# Fitting a nanobody to an ABM domain-containing protein

The site posed a mixed chemical problem: one binder had to cover nonpolar side chains, accommodate charged ones and satisfy exposed backbone groups. These lay across helices, loops and a strand of the target, an ABM domain-containing protein from Rhodopseudomonas. The binder was a nanobody (VHH). None of the structures or effects described here was measured; all are model-based predictions.

Target sequence: METDQARAIHLKLRCRGPDGQDLIDYLREAAPFYQELPGVTIRLLRNVERPGEFVEIVEYATREAFDADQIRIAEDQQMLKLLGRWRALLTDPPVVEHYEDISTSIG

Starting nanobody: QVQLVESGGGLVQAGDSLRLSCAASGLTYRIFEMGWFRQAPGREREFVASIYVSGGFTYGTDSVKGRFAISRDNAKNTMYLQMNSLKPEDTAVYYCAATAKDERGQYEAYWGQGTQVTVSS

Here is the predicted structure of the unmutated complex.
């Protein structure tokens, strides 16, 4: 019996410009496309002390959504084009952390 | 962990070509993506180009599109940036960077020391 575990990816980003407005503008356009894949939700957190630094959170409702997005990231031509635009907003490579959501373990 | 060493920078004339190299060593099997960033004096560092180690897909920023080409020799763990039709605004320190998994499966960033490219008009 396999557990269909929710996942999250945290992308720690350092963006060009004083407050990273270009990333906000990018995600306003791109997040709807990302979320067309069922079970994918985008959240964006900005560091209050360093406004050009963000955590982009990609939440996956199921392992299947995560696996499907890994394929899309590697092979979908529109996604590849968007990821190129996204990379151009950064001053550093993103730092990526993977999580499983174990919130049910705490009630 | 992962060490990156750039080479190939120098002083050239506008319109010339240069090829930058970035040799990776250490735990290179953990590298997911390699790329180039550049920083001109008084400016923020900016992304130039990157390449996935698996599959070889590449990204490049608009300002260098059609002029710069990134490639990788997997056997040598070396990434290249072929820079053609160089312009004075390409003058910068060019940094090799890599994203690689640590022993816990998290992606970390690694940087080279940089190589100077100067394009005179």
């Amino acid at each position: 019996m396999e557990t269909d575990q929710a996942r999250a990816i945290h992308l720690k980003l350092r963006c060009r410009g004083p407050d990273g407005q270009d990333l906000i503008d990018y995600l306003r356009e791109a997040a709807p496309f990302y979320q067309e894949l069922p079970g994918v939700t985008i959240r964006l957190l900005r560091n209050v002390e360093r406004p050009g630094e963000f955590v982009e959170i990609v939440e996956y409702a199921t392992r299947e959504a995560f696996d499907a997005d890994q394929i899309r990231i590697a092979e979908d031509q529109q996604m590849l084009k968007l990821l190129g635009r996204w990379r151009a907003l950064l001053t550093d490579p993103p730092v990526v952390e993977h999580y499983e959501d174990i919130s049910t373990s705490i009630g | 962990q992962v060490q990156l060493v750039e080479s190939g920078g120098g002083l050239v004339q506008a319109g010339d070509s240069l090829r930058l190299s970035c040799a990776a060593s250490g735990l290179t099997y953990r590298i997911f993506e390699m790329g180039w960033f550049r920083q001109a004096p008084g400016r923020e560092r900016e992304f130039v180009a990157s390449i996935y180690v698996s599959g070889g897909f590449t990204y490049g920023t608009d300002s260098v599109k059609g002029r710069f080409a990134i490639s990788r020799d997997n056997a040598k763990n070396t990434m290249y940036l072929q820079m053609n039709s160089l312009k004075p605004e390409d003058t910068a320190v060019y940094y090799c960077a890599a994203t690689a998994k640590d022993e816990r499966g998290q992606y970390e960033a690694y940087w080279g020391q940089g190589t100077q490219v100067t394009v005179s008009s």

Numbering is sequential along each chain and follows no antibody scheme.

At the start, the nanobody's CDR2 loop lay against the target helix bearing Leu80 to Ala88, and Glu33 in CDR1 formed a salt bridge with the target's Arg87. Framework residues met the target's loops around Arg16 and Pro93, while CDR3 reached its strand at Val96. Each trial was made on the incumbent, the best design so far, and compared with it. All swaps were in the nanobody.

## Trial 1: A109M

With A109M present, the binder's hold on the target was predicted to loosen. Ala109 in CDR3 rested against the target's Pro93, and methionine did the same without finding another partner. A small side chain was apparently enough here, and the starting design remained the incumbent.

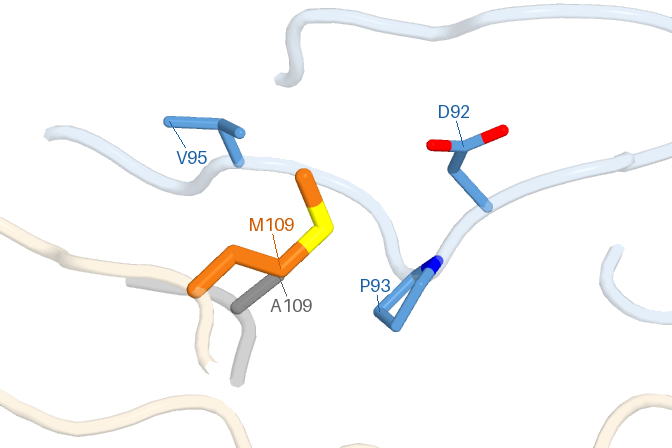
A109M is shown near the target's Asp92, Pro93 and Val95, with the old side chain gray, the new one orange and target residues blue. Each close-up shows one of several predicted models, with close polar atoms joined by dashes; the description keeps to bonds found in a majority of the models.

## Trial 2: Y52L

Per the model, Y52L probably enhanced recognition of the target. Tyr52 in CDR2 had lain against the target's Arg87 and hydrogen-bonded to it, whereas leucine only grazed it. Lost contacts do not explain a gain, though a smaller neighbor may have left the arginine more room among its other partners. Leu52 was carried forward.

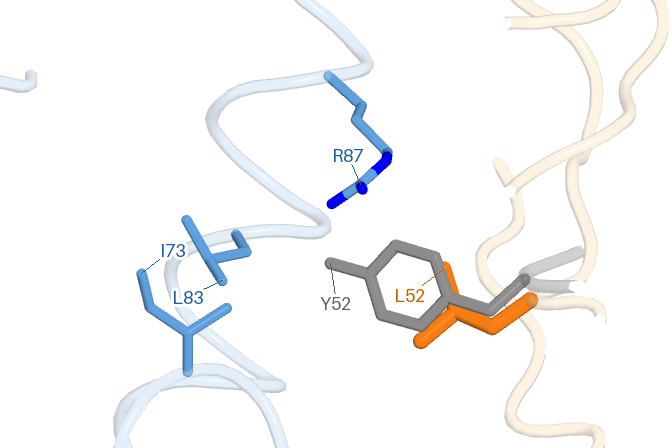
Y52L is shown with the target's Ile73, Leu83 and Arg87.

## Trial 3: S50G, Y59T, T99I, Y107F

For the variant combining S50G, Y59T, T99I and Y107F, the predicted strength of binding shrank sharply. In CDR2, Tyr59 had covered the target's Leu80, Leu83, Gly84 and Arg87, but threonine merely brushed Gly84. Gly50 gave up serine's slight contact with Arg87, and the binder's Phe57 left the target's Leu80.

In CDR3, Ile99 gained packing on the target's Pro93 and Pro94, while Phe107 kept tyrosine's side-chain contacts but lost the backbone hydrogen bond to the target's Val96. Uncovering the helix was a plausible cost, although no single swap could be blamed. The incumbent stayed.

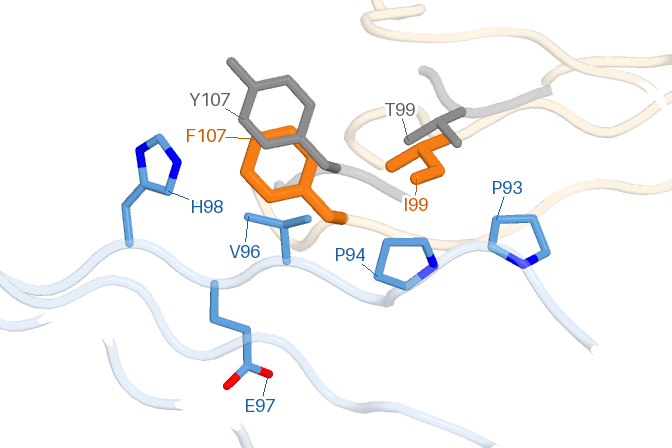
Y107F and T99I are shown with the target's Pro93, Pro94, Val96, Glu97 and His98.

## Trial 4: Y59K

For the Y59K variant, the interface was predicted to bind far worse. The model found no reliable placement for the binder. Lysine replaced a broad ring, suited to the target's leucines and the open surface at Gly84, with a flexible chain whose positive charge might also repel the target's Arg87. Tyr59 was retained.

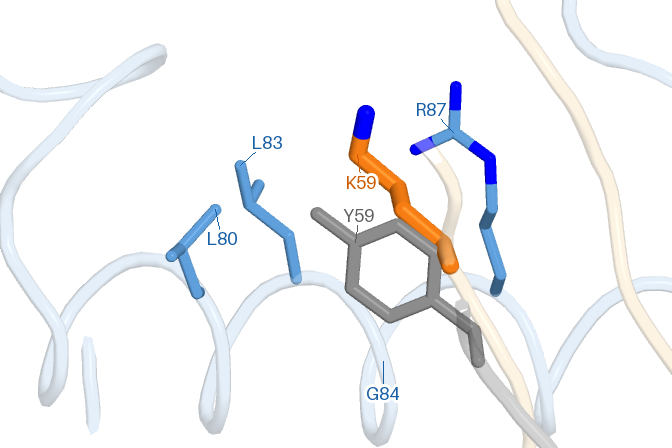
Y59K is shown with the target's Leu80, Leu83, Gly84 and Arg87.

## Trial 5: Y29D, F57I, Q106N, Y107Q

Checked in silico, Y29D, F57I, Q106N and Y107Q together looked like a downgrade. Position 29 in CDR1 had no stable contact before or after. Ile57 lost phenylalanine's contact with the target's Leu80, and the binder's Tyr59 came away from the target's Leu83, Gly84 and Arg87.

In CDR3, Asn106 and Gly105 gained hydrogen bonds to the target's His98, while Gln107 still held the target's Val96 but no longer packed against His98. Losses at the helix may have outweighed gains at the strand. None of these swaps was kept.

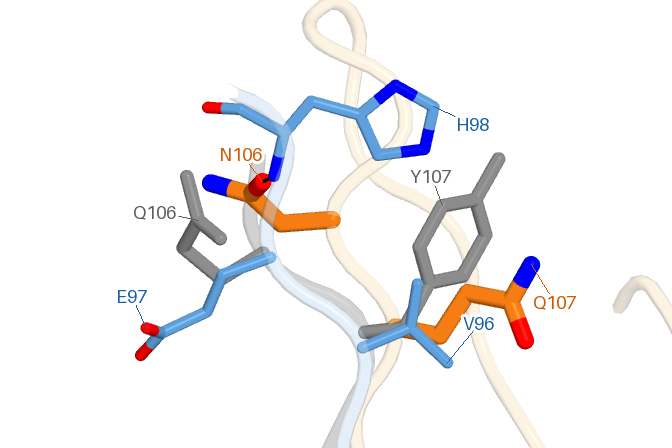
Y107Q and Q106N are shown with the target's Val96, Glu97 and His98.

## Trial 6: E33Q, F57M, Y59E, E108F

The predicted outcome of E33Q, F57M, Y59E and E108F for engagement of the target was a large loss. No dependable binding arrangement emerged. The swaps removed the charge that paired with the target's Arg87 and both aromatic rings facing its helix, and placed a ring at CDR3 position 108, which had only skimmed the target's Val95. Their separate costs could not be resolved, and the incumbent stood.

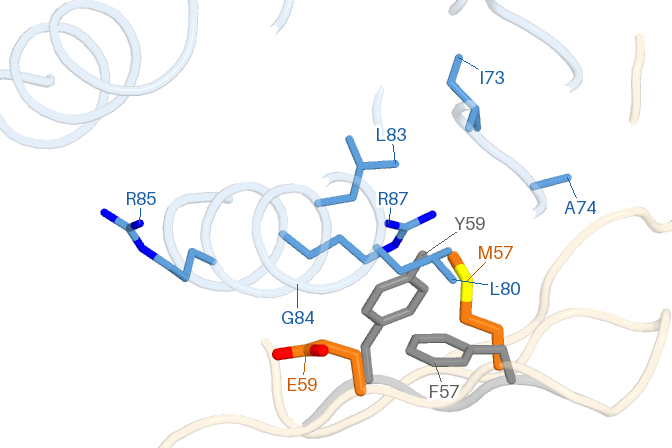
Y59E and F57M are shown with the variant laid onto the earlier design's pose, near target residues including Leu80, Leu83, Gly84 and Arg87.

## Trial 7: F57Y

With F57Y present, the binder's hold was predicted to tighten. Tyrosine kept the ring's contact with the target's Leu80, and nearby Tyr59 of the binder gained a hydrogen bond to the target's Arg87. The added hydroxyl found no target partner itself, so it may have acted by subtly repositioning CDR2. This variant became the incumbent.

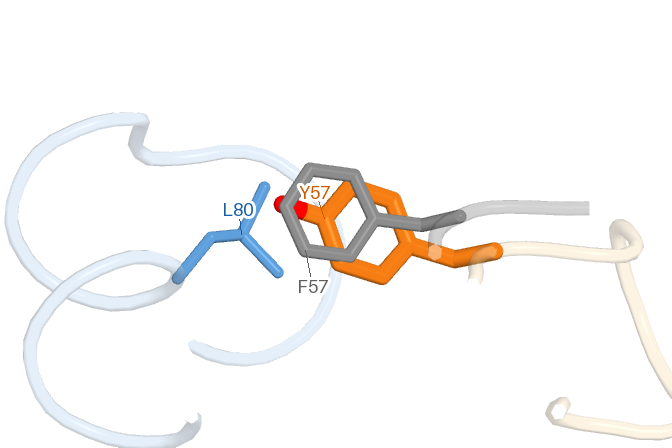
F57Y is shown with the target's Leu80.

## Trial 8: Q106N

Per the model, Q106N probably left recognition of the target intact. Gln106 had both touched and hydrogen-bonded to the target's Glu97. Asparagine, the same amide on a shorter arm, kept only the packing, which suggested that the bond was worth little. The incumbent kept Gln106.

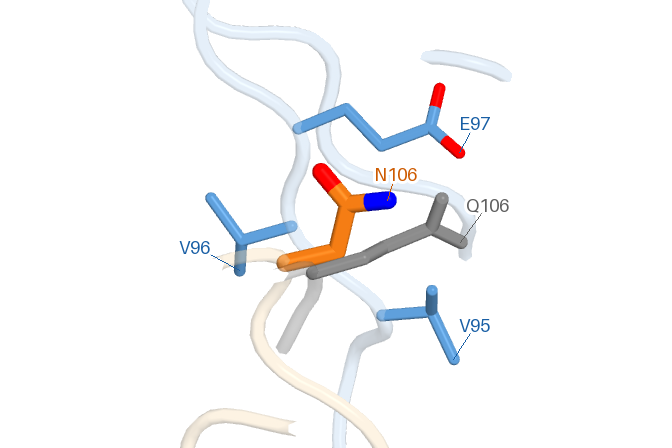
Q106N is shown with the target's Val95, Val96 and Glu97.

## Trial 9: S50G

For the S50G variant, the computed strength of binding fell steeply. Ser50 had only grazed the target's Arg87, and glycine had no lasting contact. The binder's Glu33 gained packing on that arginine, but its Tyr59 lost the target's Leu83.

So small a change in contacts hardly explained the loss; glycine's flexibility may have unsettled the base of CDR2. Ser50 stayed, and its removal offered a second possible reason for the result of trial 3.

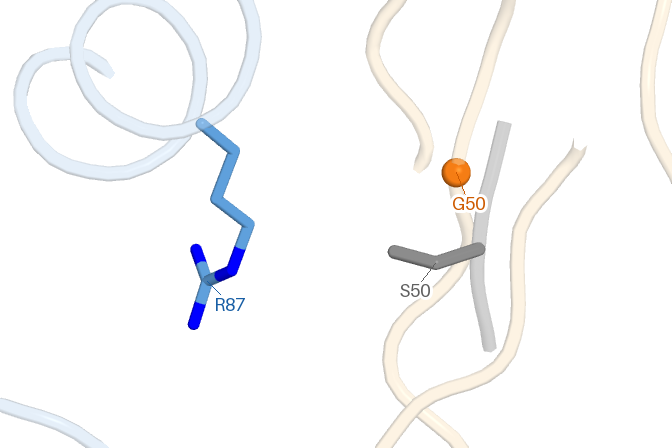
S50G is shown with the target's Arg87.

## Trial 10: Y59H, T99L, Q106Y, E108Y

For the variant carrying Y59H, T99L, Q106Y and E108Y, the modelled interface bound far worse. The binder could not be placed with confidence. Histidine offered a smaller, more polar ring where Tyr59 had spanned the target's Leu83, Gly84 and Arg87. The other swaps added bulk to CDR3, beside the target's stretch from Pro93 to Glu97. Either region could have been responsible, and the set was discarded.

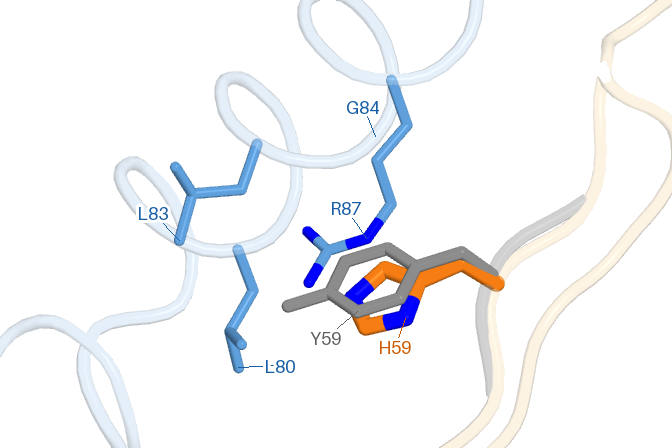
Y59H is shown with the variant laid onto the earlier design's pose, beside the target's Leu80, Leu83, Gly84 and Arg87.

## Trial 11: Y57I

With Y57I present, the binder's hold was predicted to loosen greatly. Isoleucine lost the contact with the target's Leu80, and the binder's Tyr59 lost both its packing on the target's Leu83 and Gly84 and its hydrogen bond to Arg87. In the framework, Glu46 gained a salt bridge with the target's Arg16, but Arg43 also came close to that like charge.

In this background, the ring at 57 seemed to help seat its neighbor on the helix. The incumbent kept Tyr57.

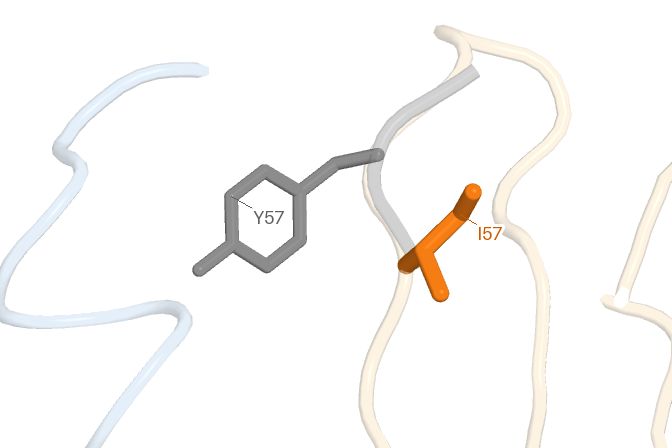
Y57I is shown with the old binder laid onto the new pose, where no target residue is close enough to be drawn.

## Trial 12: Y59K

Per the model, Y59K, now tried with Tyr57 present, probably impaired recognition severely. Once more, no trustworthy complex emerged. The altered neighbor evidently could not make up for losing Tyr59's packing and its hydrogen bond to the target's Arg87. The incumbent was unchanged.

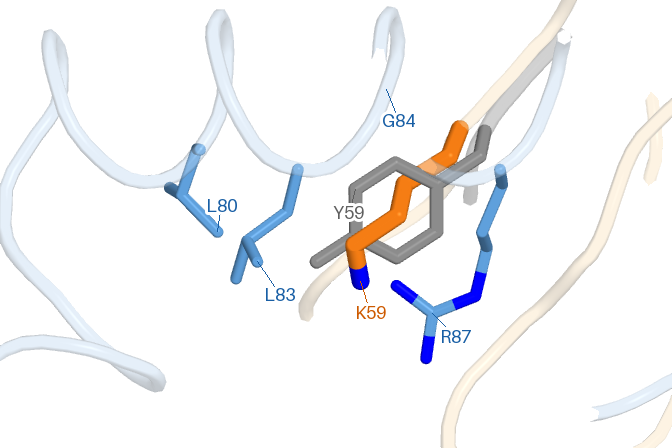
Y59K is shown beside the target's Leu80, Leu83, Gly84 and Arg87.

## Trial 13: G55T, Y107L, E108T

For the variant with G55T, Y107L and E108T, the predicted strength of binding grew. Position 55 in CDR2 remained without a stable target contact. Leu107 kept both the packing and the backbone hydrogen bond with the target's Val96, a natural partner for an aliphatic side chain. Thr108, like glutamate before it, only brushed the target's Val95, which the binder's Gln106 now packed against.

The binder's Tyr59 lost its hydrogen bond to the target's Arg87, so that bond appeared dispensable. No one swap could be credited, and all three entered the incumbent.

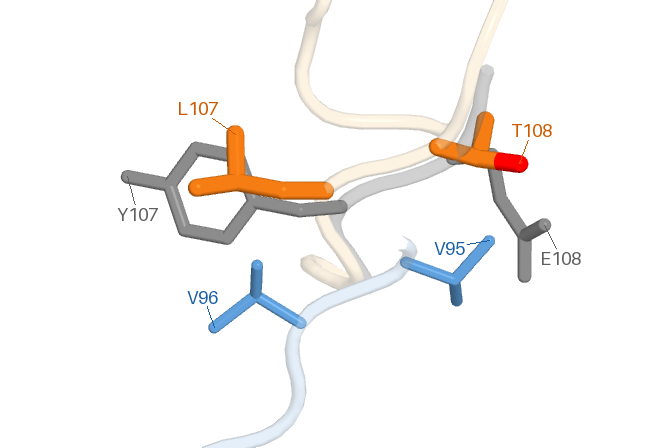
Y107L and E108T are shown with the target's Val95 and Val96.

## Trial 14: F32Y, Y57I, A100V, Q106N

For the variant with F32Y, Y57I, A100V and Q106N, the interface was predicted to bind better. Positions 32 in CDR1 and 100 in CDR3 had no persistent target contact before or after. Ile57 only grazed the target's Ala74 and Leu80, but this time the binder's Tyr59 stayed on the helix. Asn106 gave up glutamine's contact with the target's Val95, kept Glu97 and hydrogen-bonded to the backbone of His98. The binder's Gly105 also bonded to His98.

On an earlier incumbent, Y57I alone had been very costly and Q106N alone neutral. The firmer attachment to the strand may have helped, but the gain belonged to the combination in this background. All four swaps were carried forward.

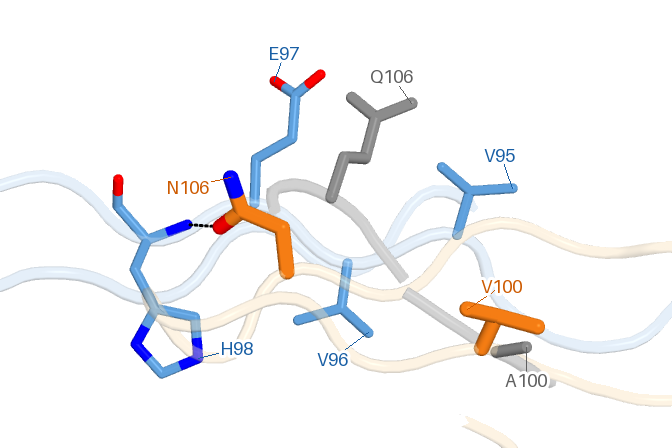
Q106N and A100V are shown with the target's Val95, Val96, Glu97 and His98.

## Trial 15: L107F

Checked in silico, L107F looked like a downgrade. Phenylalanine preserved the packing and backbone hydrogen bond with the target's Val96, so the contacts did not explain the loss. A rigid ring may have fitted less comfortably than leucine, which was retained.

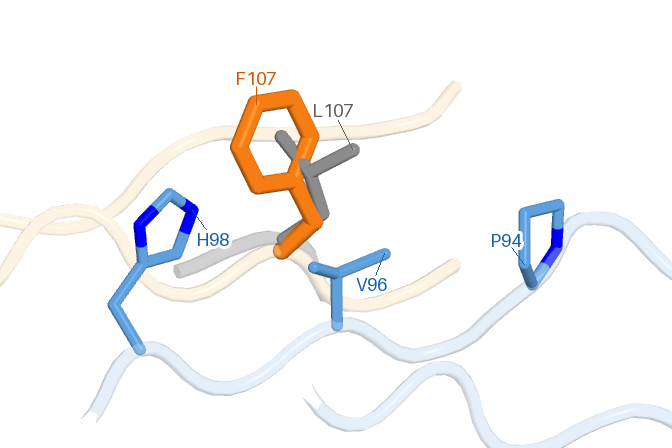
L107F is shown with the target's Pro94, Val96 and His98.

## Trial 16: N106Y

The computed outcome of N106Y for engagement of the target was a loss. Tyrosine still lay against the target's Glu97, but the hydrogen bonds from binder positions 105 and 106 to the target's His98 disappeared. New packing between the binder's Glu46 and the target's Arg16 did not compensate. The compact amide probably let CDR3 sit closer to the strand, and Asn106 stayed.

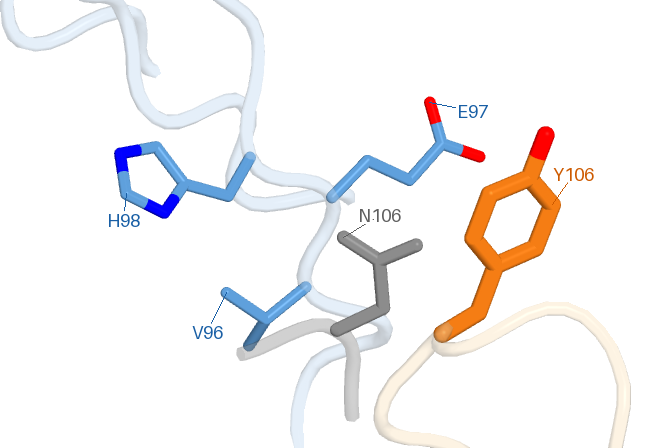
N106Y is shown with the target's Val96, Glu97 and His98.

## Trial 17: L107M

With L107M present, the binder's hold was predicted to stay about the same. Methionine reproduced leucine's packing and backbone hydrogen bond with the target's Val96, consistent with a position that accepts nonaromatic, hydrophobic side chains of similar size. The incumbent kept Leu107.

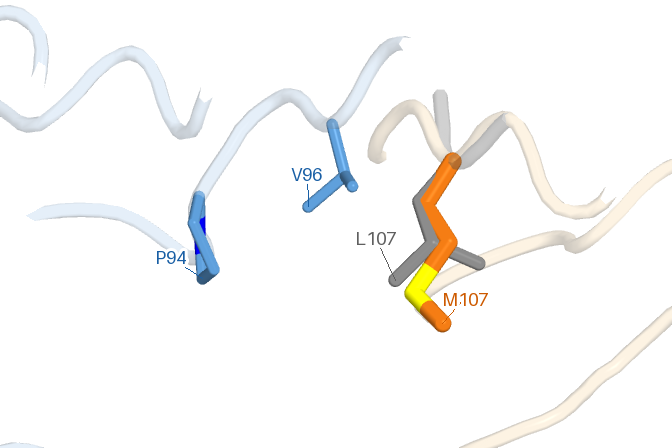
L107M is shown with the target's Pro94 and Val96.

## The resulting design

The best design was that of trial 14, carrying F32Y, Y52L, G55T, F57I, A100V, Q106N, Y107L and E108T relative to the start. It was predicted to bind far better than the starting nanobody, with a confidently modelled interface.

Final nanobody: QVQLVESGGGLVQAGDSLRLSCAASGLTYRIYEMGWFRQAPGREREFVASILVSTGITYGTDSVKGRFAISRDNAKNTMYLQMNSLKPEDTAVYYCAATVKDERGNLTAYWGQGTQVTVSS

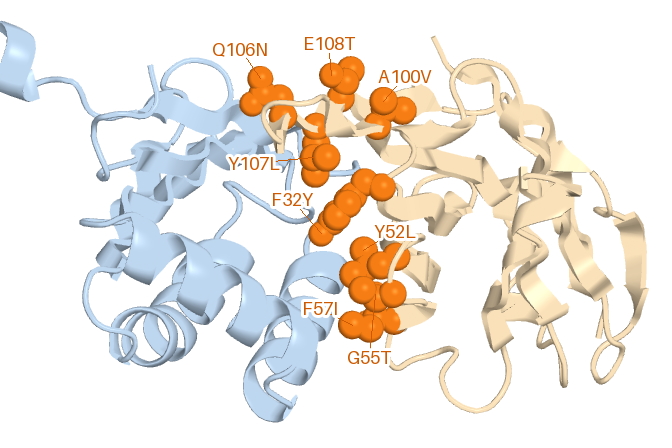
The whole final complex is shown with the target pale blue, the binder pale orange and side chains that differ from the start as orange spheres.

## What the predictions favor

At the target's helix, the predictions favored a broad ring, the binder's Tyr59, across Leu83, Gly84 and Arg87. Every variant replacing it fared far worse, although only lysine was tried alone. Around that arginine, the binder kept the acidic Glu33 and aromatic Phe47, and did better with leucine than tyrosine at 52 and with serine than glycine at 50. Its position 57 depended on context: tyrosine was preferred in single swaps, while isoleucine succeeded only in combination.

At the target's loops, the binder's Phe37, Ala97, Ala109 and Trp111 enclosed Pro93, its Arg45 paired with Asp92, and its Glu44 and Glu46 met Arg16. Of these, only position 109 was varied, and alanine was favored over methionine.

At the target's strand, the predictions favored backbone pairing with Val96 and hydrogen bonds to His98, supported in the final binder by Gly105, a small amide at 106 and leucine or methionine at 107. In that setting, they argued against aromatic rings at 106 and 107, and more generally against swaps that pulled the binder's Tyr59 off the helix.